Student: The target is an HPr-rel-A system PqqD family protein from unclassified Bacteroidota, possibly just one domain of it: MQINKNIAISDSGFLFNPATGESYSLNTTGTELLNLIKEGKTLDEITSIFIEKYDTDKITVEKDYQDFTEVIMQYNLSESDAK

The starting binder is a nanobody, numbered sequentially along its chain: EVQLVESGGGLVQAGDSLRLSCTASGRIDSDVVVAWFRQAPGKEREFVSVIRWSDGGTDYADSVRGRFSISADSAKNTVYLQMNSLKPEDTAVYYCAVSRAYVPLVPFTDESFDHWGQGTQVTVSS

A model of the two together, with the target as the first chain:
């Protein structure tokens, strides 16, 4: 998935979608997920990175990734229409 | 378990200032945001301001930007909302809320928040 280039991102990690007028907070995990997705990392790569870096497990990382990508797609924050 | 208590509301005149406090009893996870919402009579609850507990990053609804300021004292488990240049349209019950932890993207909507205070009334008269 690719992040929509029209999304405004503040230095403090807040997102604004000008198409919808909606705002969002990224936590540290969300900022890292966003950056890894922008780098083209796969779910498996992201999972391995997070398990090594944090006190967490595969199920938790996969859920967070799923929740993140669903919200990204729901709010038109991605470039992809991934039918 | 977190319980939130708001205080500092009251009746004021247009142009006045108030400072709201929200004190948490219990542990606040560093991976949350704390937000103020408000609900005017007959209206839906709306986002006012947010602070990220981990680093103090802040954001505001456009209707209050430049007039309201959110801050936190983590040692006291307390979040403040400084409200300046109050207008009659700021009249509402103000709620403090804490988000679910370990959510990487938190929309500024009530569904994102698991714990709510009971609210404090702010009334701004002409």
């Amino acid at each position: 998935m690719q992040i929509n280039k029209n999304i405004a991102i503040s230095d403090s990690g807040f997102l604004f979608n000008p198409a919808t007028g909606e705002s969002y907070s990224l936590n540290t995990t969300g900022t890292e997920l966003l950056n890894l997705i922008k780098e083209g990392k796969t779910l498996d790569e992201i999972t391995s990175i997070f398990i090594e870096k944090y006190d967490t497990d595969k199920i938790t990382v996969e859920k967070d990734y799923q929740d993140f990508t669903e919200v990204i797609m729901q709010y038109n924050l991605s470039e992809s229409d991934a039918k | 378990e977190v319980q939130l208590v708001e205080s500092g509301g009251g009746l004021v005149q247009a142009g006045d200032s108030l400072r709201l406090s929200c004190t948490a009893s219990g542990r606040i996870d560093s991976d949350v945001v704390v937000a103020w919402f408000r609900q005017a009579p007959g209206k839906e609850r709306e986002f006012v301001s947010v602070i990220r507990w981990s680093d103090g990053g802040t954001d505001y609804a456009d209707s209050v930007r430049g007039r309201f300021s959110i801050s936190a004292d983590s040692a006291k488990n307390t979040v403040y909302l400084q409200m300046n240049s109050l207008k009659p349209e700021d009249t509402a019950v103000y709620y403090c809320a804490v988000s679910r932890a370990y959510v990487p993207l938190v929309p500024f909507t009530d569904e994102s928040f698991d714990h709510w205070g009971q609210g404090t009334q702010v009334t701004v008269s002409s």

Where do they meet?

Tutor: The nanobody's CDR3 runs along the target's strand from Ser23 to Leu26, pairing backbone to backbone, and reaches helix residues Phe68, Val71 and Tyr75. CDR2 covers target Phe14, and CDR1 meets target Asn27. All structures and binding effects here are computed, not measured, and reflect how a structure prediction model judges the interface.

Student: What does the first trial, Val106Phe in CDR3, do?

Tutor: It is predicted to destabilize the complex. Val106 pairs its backbone with target Ser25, whereas the phenylalanine variant has no reliable placement. The ring may be too bulky there.

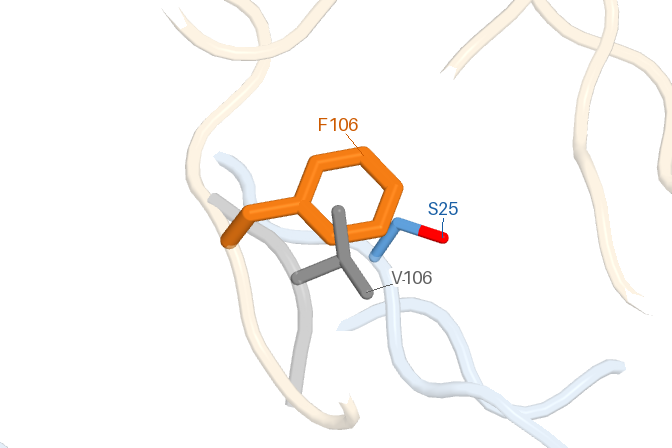
Val106Phe near target Ser25, with the old side chain gray, the new one orange and target residues blue. In every panel, a dashed line is a polar contact in that particular model; the description keeps to bonds found in a majority of the models.

Student: And Val106Thr?

Tutor: That variant is more likely to bind, by the model, and becomes the parent sequence. The backbone bond to target Ser25 is unchanged. Threonine keeps valine's branched shape but adds a hydroxyl, which perhaps suits the polar surroundings.

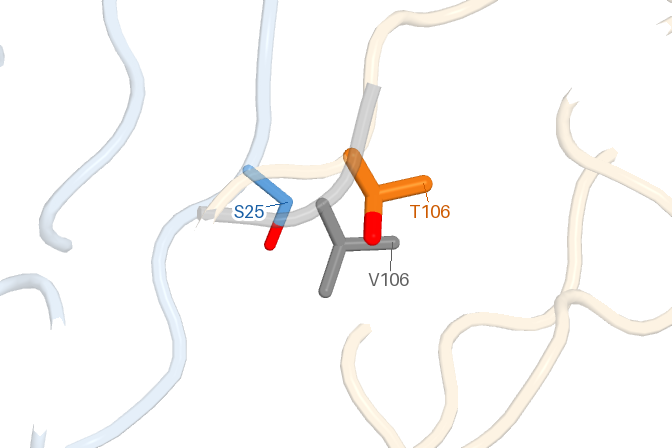
Val106Thr beside target Ser25.

Student: What about Pro104Leu, also in CDR3?

Tutor: Predicted stability is about the same, so the parent stays. Leucine keeps proline's backbone bond to target Asn27 and its contact with Phe68, and also reaches Val71. Binder Asp31 loses its hydrogen bond to Asn27, possibly cancelling that gain.

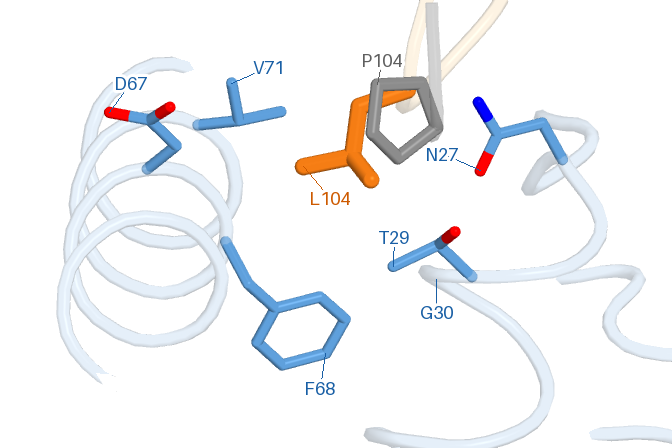
Pro104Leu with target Asn27, Phe68 and Val71.

Student: How does Phe108Leu fare, further along the loop?

Tutor: It is predicted to stabilize the complex and is carried forward. Leucine retains the backbone bond to target Ser23 and rests against Ser23 and Tyr24, giving up the ring's contacts with Phe14 and Ser25. Binder Arg52 also loses its bond to Ser25. These losses don't explain the gain, though a smaller side chain may fit more easily.

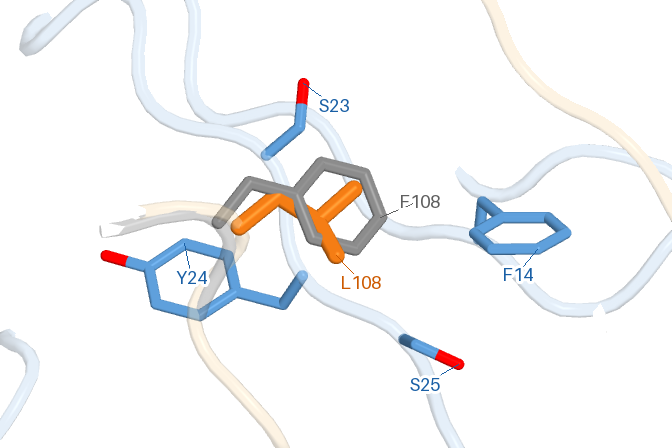
Phe108Leu with target Phe14, Ser23, Tyr24 and Ser25.

Student: What happens with Leu105Val?

Tutor: The model finds it about as likely to bind, and Leu105 stays. Both side chains touch target Tyr24, Leu26 and Val71, with valine trading Tyr75 for Phe68. Binder Pro104 picks up target Asp64, and Pro107 picks up Val71. This hydrophobic patch seems to accept either size.

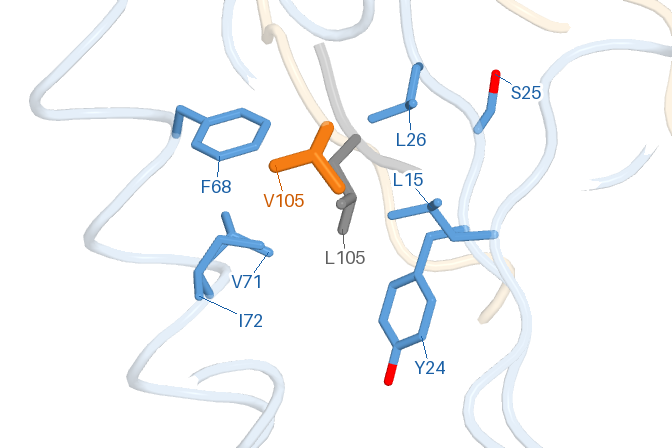
Leu105Val among target Tyr24, Leu26, Phe68 and Val71.

Student: And Val33Ile in CDR1?

Tutor: It is less likely to bind, by the model. Either residue only grazes target Ser25, but binder Asp31 loses its hold on target Asn27, while Ala101 gains a backbone bond there. The extra carbon may nudge the neighboring loops.

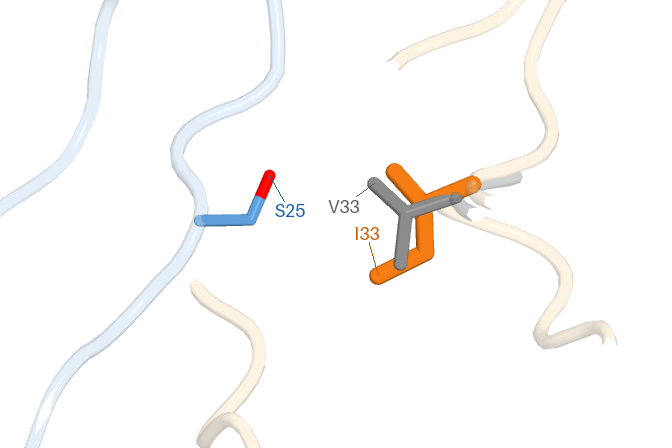
Val33Ile near target Ser25.

Student: What does Leu108Lys do?

Tutor: It is predicted to destabilize the complex sharply. Leucine lies against target Ser23 and Tyr24, but with lysine the model cannot settle on an arrangement. A charge is probably unwelcome where both phenylalanine and leucine fit.

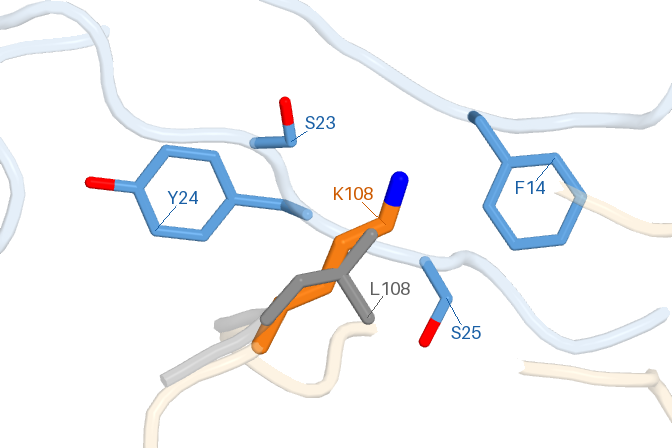
Leu108Lys with target Phe14, Ser23, Tyr24 and Ser25.

Student: How about Arg52Tyr in CDR2?

Tutor: Binding becomes far less likely, by the model, with no dependable pose. Arginine hydrogen-bonds to the backbone of target Ser12 and Leu26 and leans on Phe14. Tyrosine's rigid ring and lone hydroxyl presumably cannot bridge those sites.

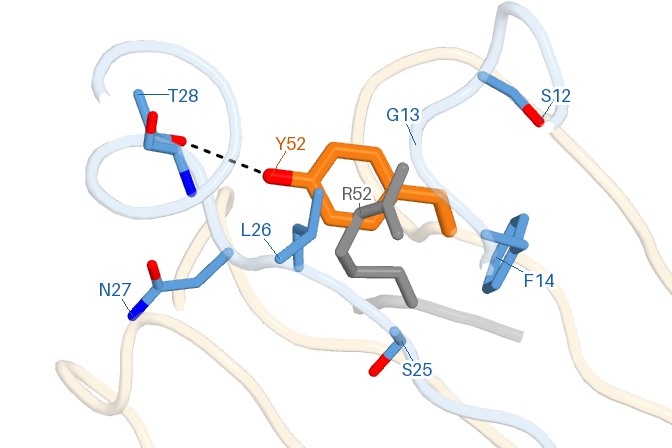
Arg52Tyr with target Ser12, Gly13, Phe14 and Leu26.

Student: And Pro107Val, back in CDR3?

Tutor: A large destabilization is predicted. Proline nestles against target Tyr24 and Tyr75, while the valine variant cannot be placed with confidence. Since both are hydrophobic, proline's ring and its restraint on the backbone may be what matters.

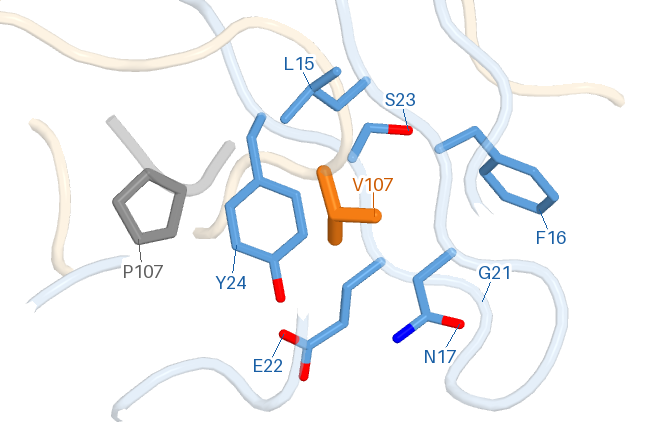
Pro107Val laid onto the earlier design's pose, near target Glu22, Ser23 and Tyr24.

Student: What follows from Val50Ser in CDR2?

Tutor: The variant is much less likely to bind, by the model. Valine sits against target Phe14, which serine hardly reaches. Binder Arg52 also leaves that ring, though it regains its bond to Ser25. Phe14 appears to need nonpolar cover.

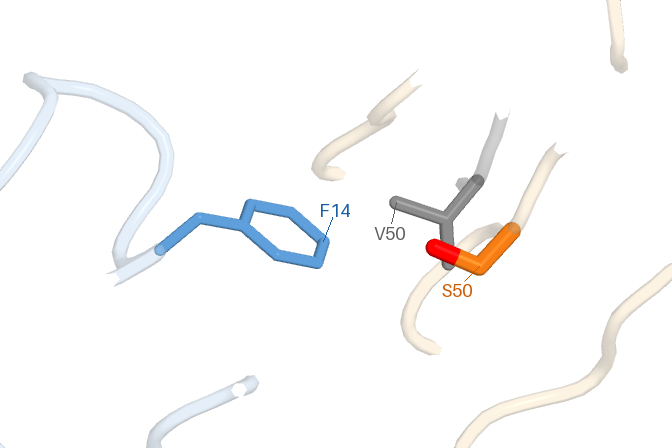
Val50Ser beside target Phe14.

Student: What about Gly57Ala in the same loop?

Tutor: It is predicted to stabilize the complex, giving a new parent sequence. Glycine only brushes target Ser12 and Phe14, whereas alanine's methyl rests on Phe14, a plausible source of the gain. Contacts shift elsewhere too: binder Arg52 leaves Phe14, Leu105 trades Tyr75 for Ile72, and Pro104 and Pro107 gain Asp64 and Val71 respectively.

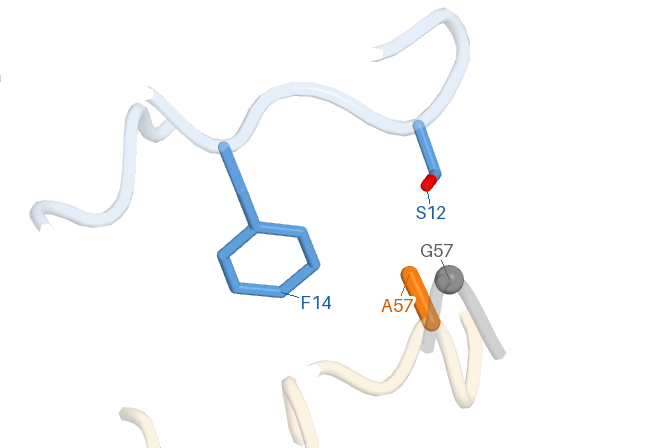
Gly57Ala with target Ser12 and Phe14.

Student: How does Tyr102Val in CDR3 turn out?

Tutor: The model predicts a strongly destabilized complex. Tyrosine scarcely meets target Asn27, and valine makes no lasting target contact. Yet binder Asp31 loses Asn27, while framework Phe47 gains target Ser23. Tyr102 may support the loops from within the nanobody.

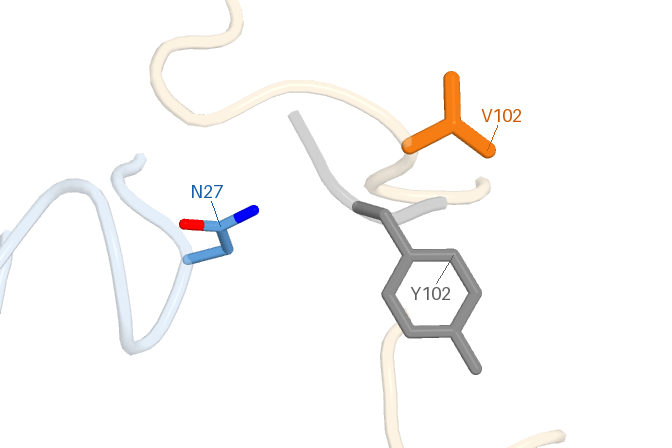
Tyr102Val near target Asn27.

Student: And Thr106Ala?

Tutor: It is far less likely to bind, by the model. The backbone bond to target Ser25 survives, but binder Asp31 stops packing against Asn27, Arg52 loses a bond to the backbone of Gly13, and Ala57 leaves Phe14. Threonine's side chain may help keep the loops aligned.

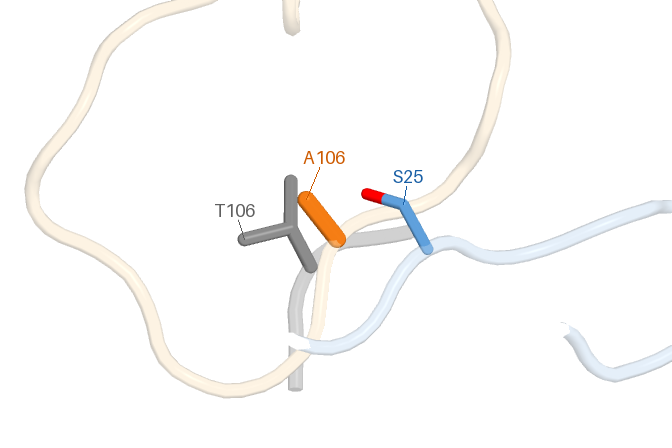
Thr106Ala beside target Ser25.

Student: What about Thr106Lys?

Tutor: It is predicted to destabilize the complex greatly. Threonine's pairing with target Ser25 gives way to an uncertain pose. Like phenylalanine, lysine may be too large, and it adds a charge.

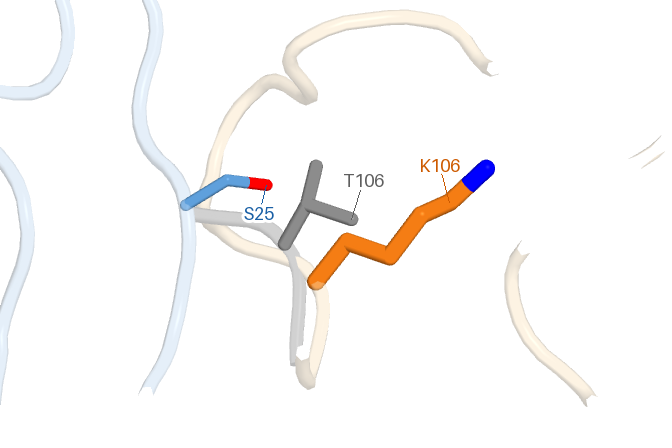
Thr106Lys near target Ser25.

Student: What does Asp31Ile do in CDR1?

Tutor: By the model, binding is much less likely, and no trustworthy arrangement emerges. Aspartate touches target Asn27 and hydrogen-bonds to it. Isoleucine's side chain cannot make that bond, which probably contributes.

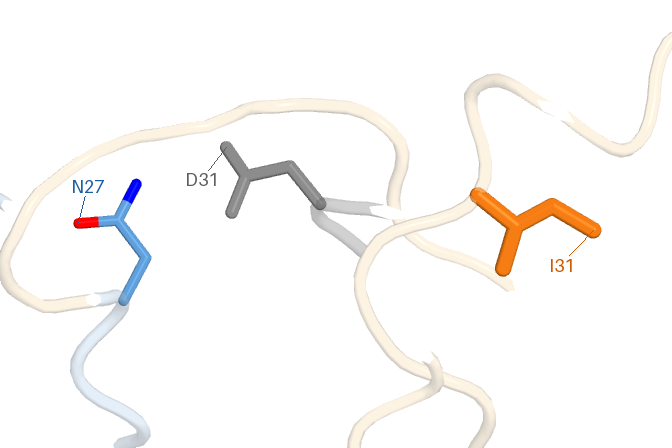
Asp31Ile laid onto the earlier design's pose, near target Asn27.

Student: And Thr106Ser?

Tutor: The prediction is a less stable complex, though the drop is smaller than with alanine. Serine still pairs with target Ser25, and binder Leu105 gains Leu77, but Arg52 loses Gly13, Pro104 loses Asp64 and Pro107 loses Val71. Taken together, the substitutions at 106 suggest that both the hydroxyl and the compact branch help.

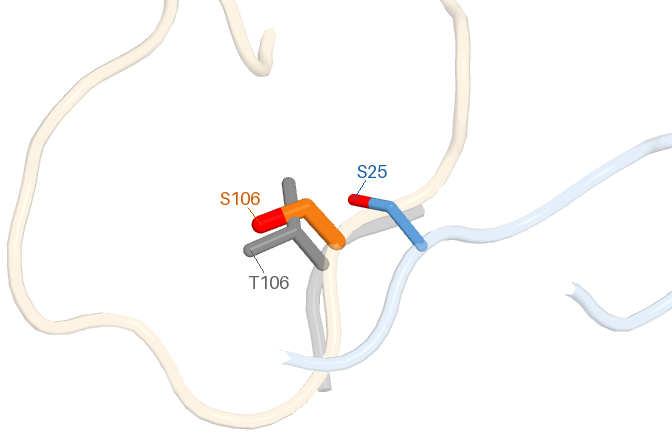
Thr106Ser beside target Ser25.

Student: What happens with Leu105Glu?

Tutor: Severe destabilization is predicted, without a credible pose. In the parent, leucine lies among target Leu15, Tyr24, Leu26, Phe68, Val71 and Ile72. Burying a carboxylate there is likely costly, whereas nonpolar valine is tolerated.

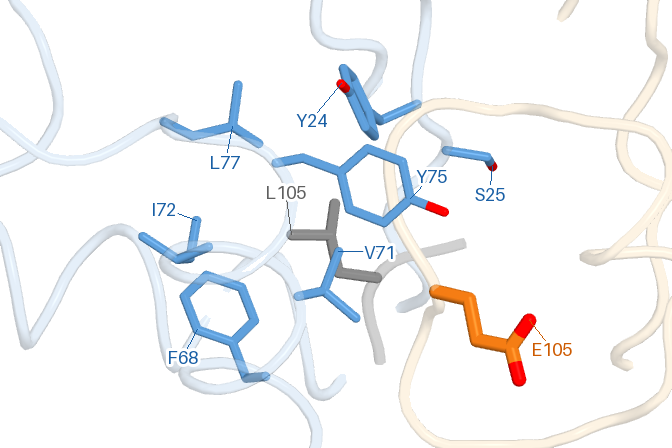
Leu105Glu laid onto the earlier design's pose, near target Tyr24, Phe68, Val71 and Ile72.

Student: Which design is best overall?

Tutor: Gly57Ala+Val106Thr+Phe108Leu, which has a confidently predicted interface and is far more likely to bind than the start, by the model: EVQLVESGGGLVQAGDSLRLSCTASGRIDSDVVVAWFRQAPGKEREFVSVIRWSDGATDYADSVRGRFSISADSAKNTVYLQMNSLKPEDTAVYYCAVSRAYVPLTPLTDESFDHWGQGTQVTVSS

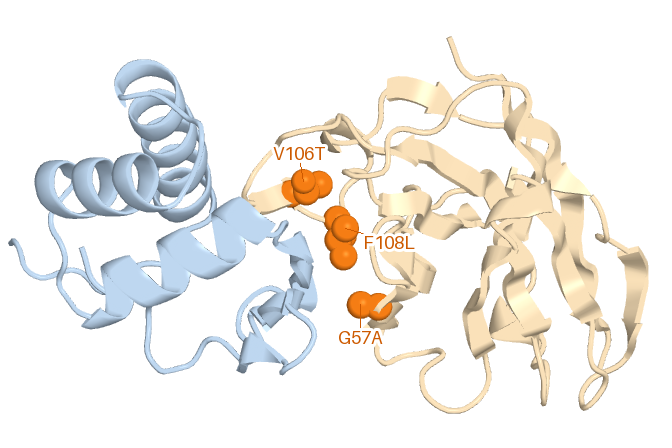
The whole final complex, with the target pale blue, the binder pale orange and side chains that differ from the start as orange spheres.

Student: So what does this target want from a binder?

Tutor: The predictions favor a CDR3 whose backbone pairs with target Ser23, Ser25 and Asn27. Along it, they favor compact, branched threonine at 106, proline at 107 and leucine over phenylalanine at 108. Position 105 suits leucine or valine, facing the target's hydrophobic patch between strand and helix, and 104 accepts proline or leucine.

Around that core, they favor nonpolar Val50 and Ala57 against target Phe14, Arg52 bonding to the target's backbone, and Asp31 bonding to Asn27. They argue against glutamate at 105, lysine at 108, bulky or shortened side chains at 106, and replacing those polar anchors with hydrophobic or aromatic residues. Binder Val33 and Tyr102 also appear worth keeping, despite making so little contact with the target.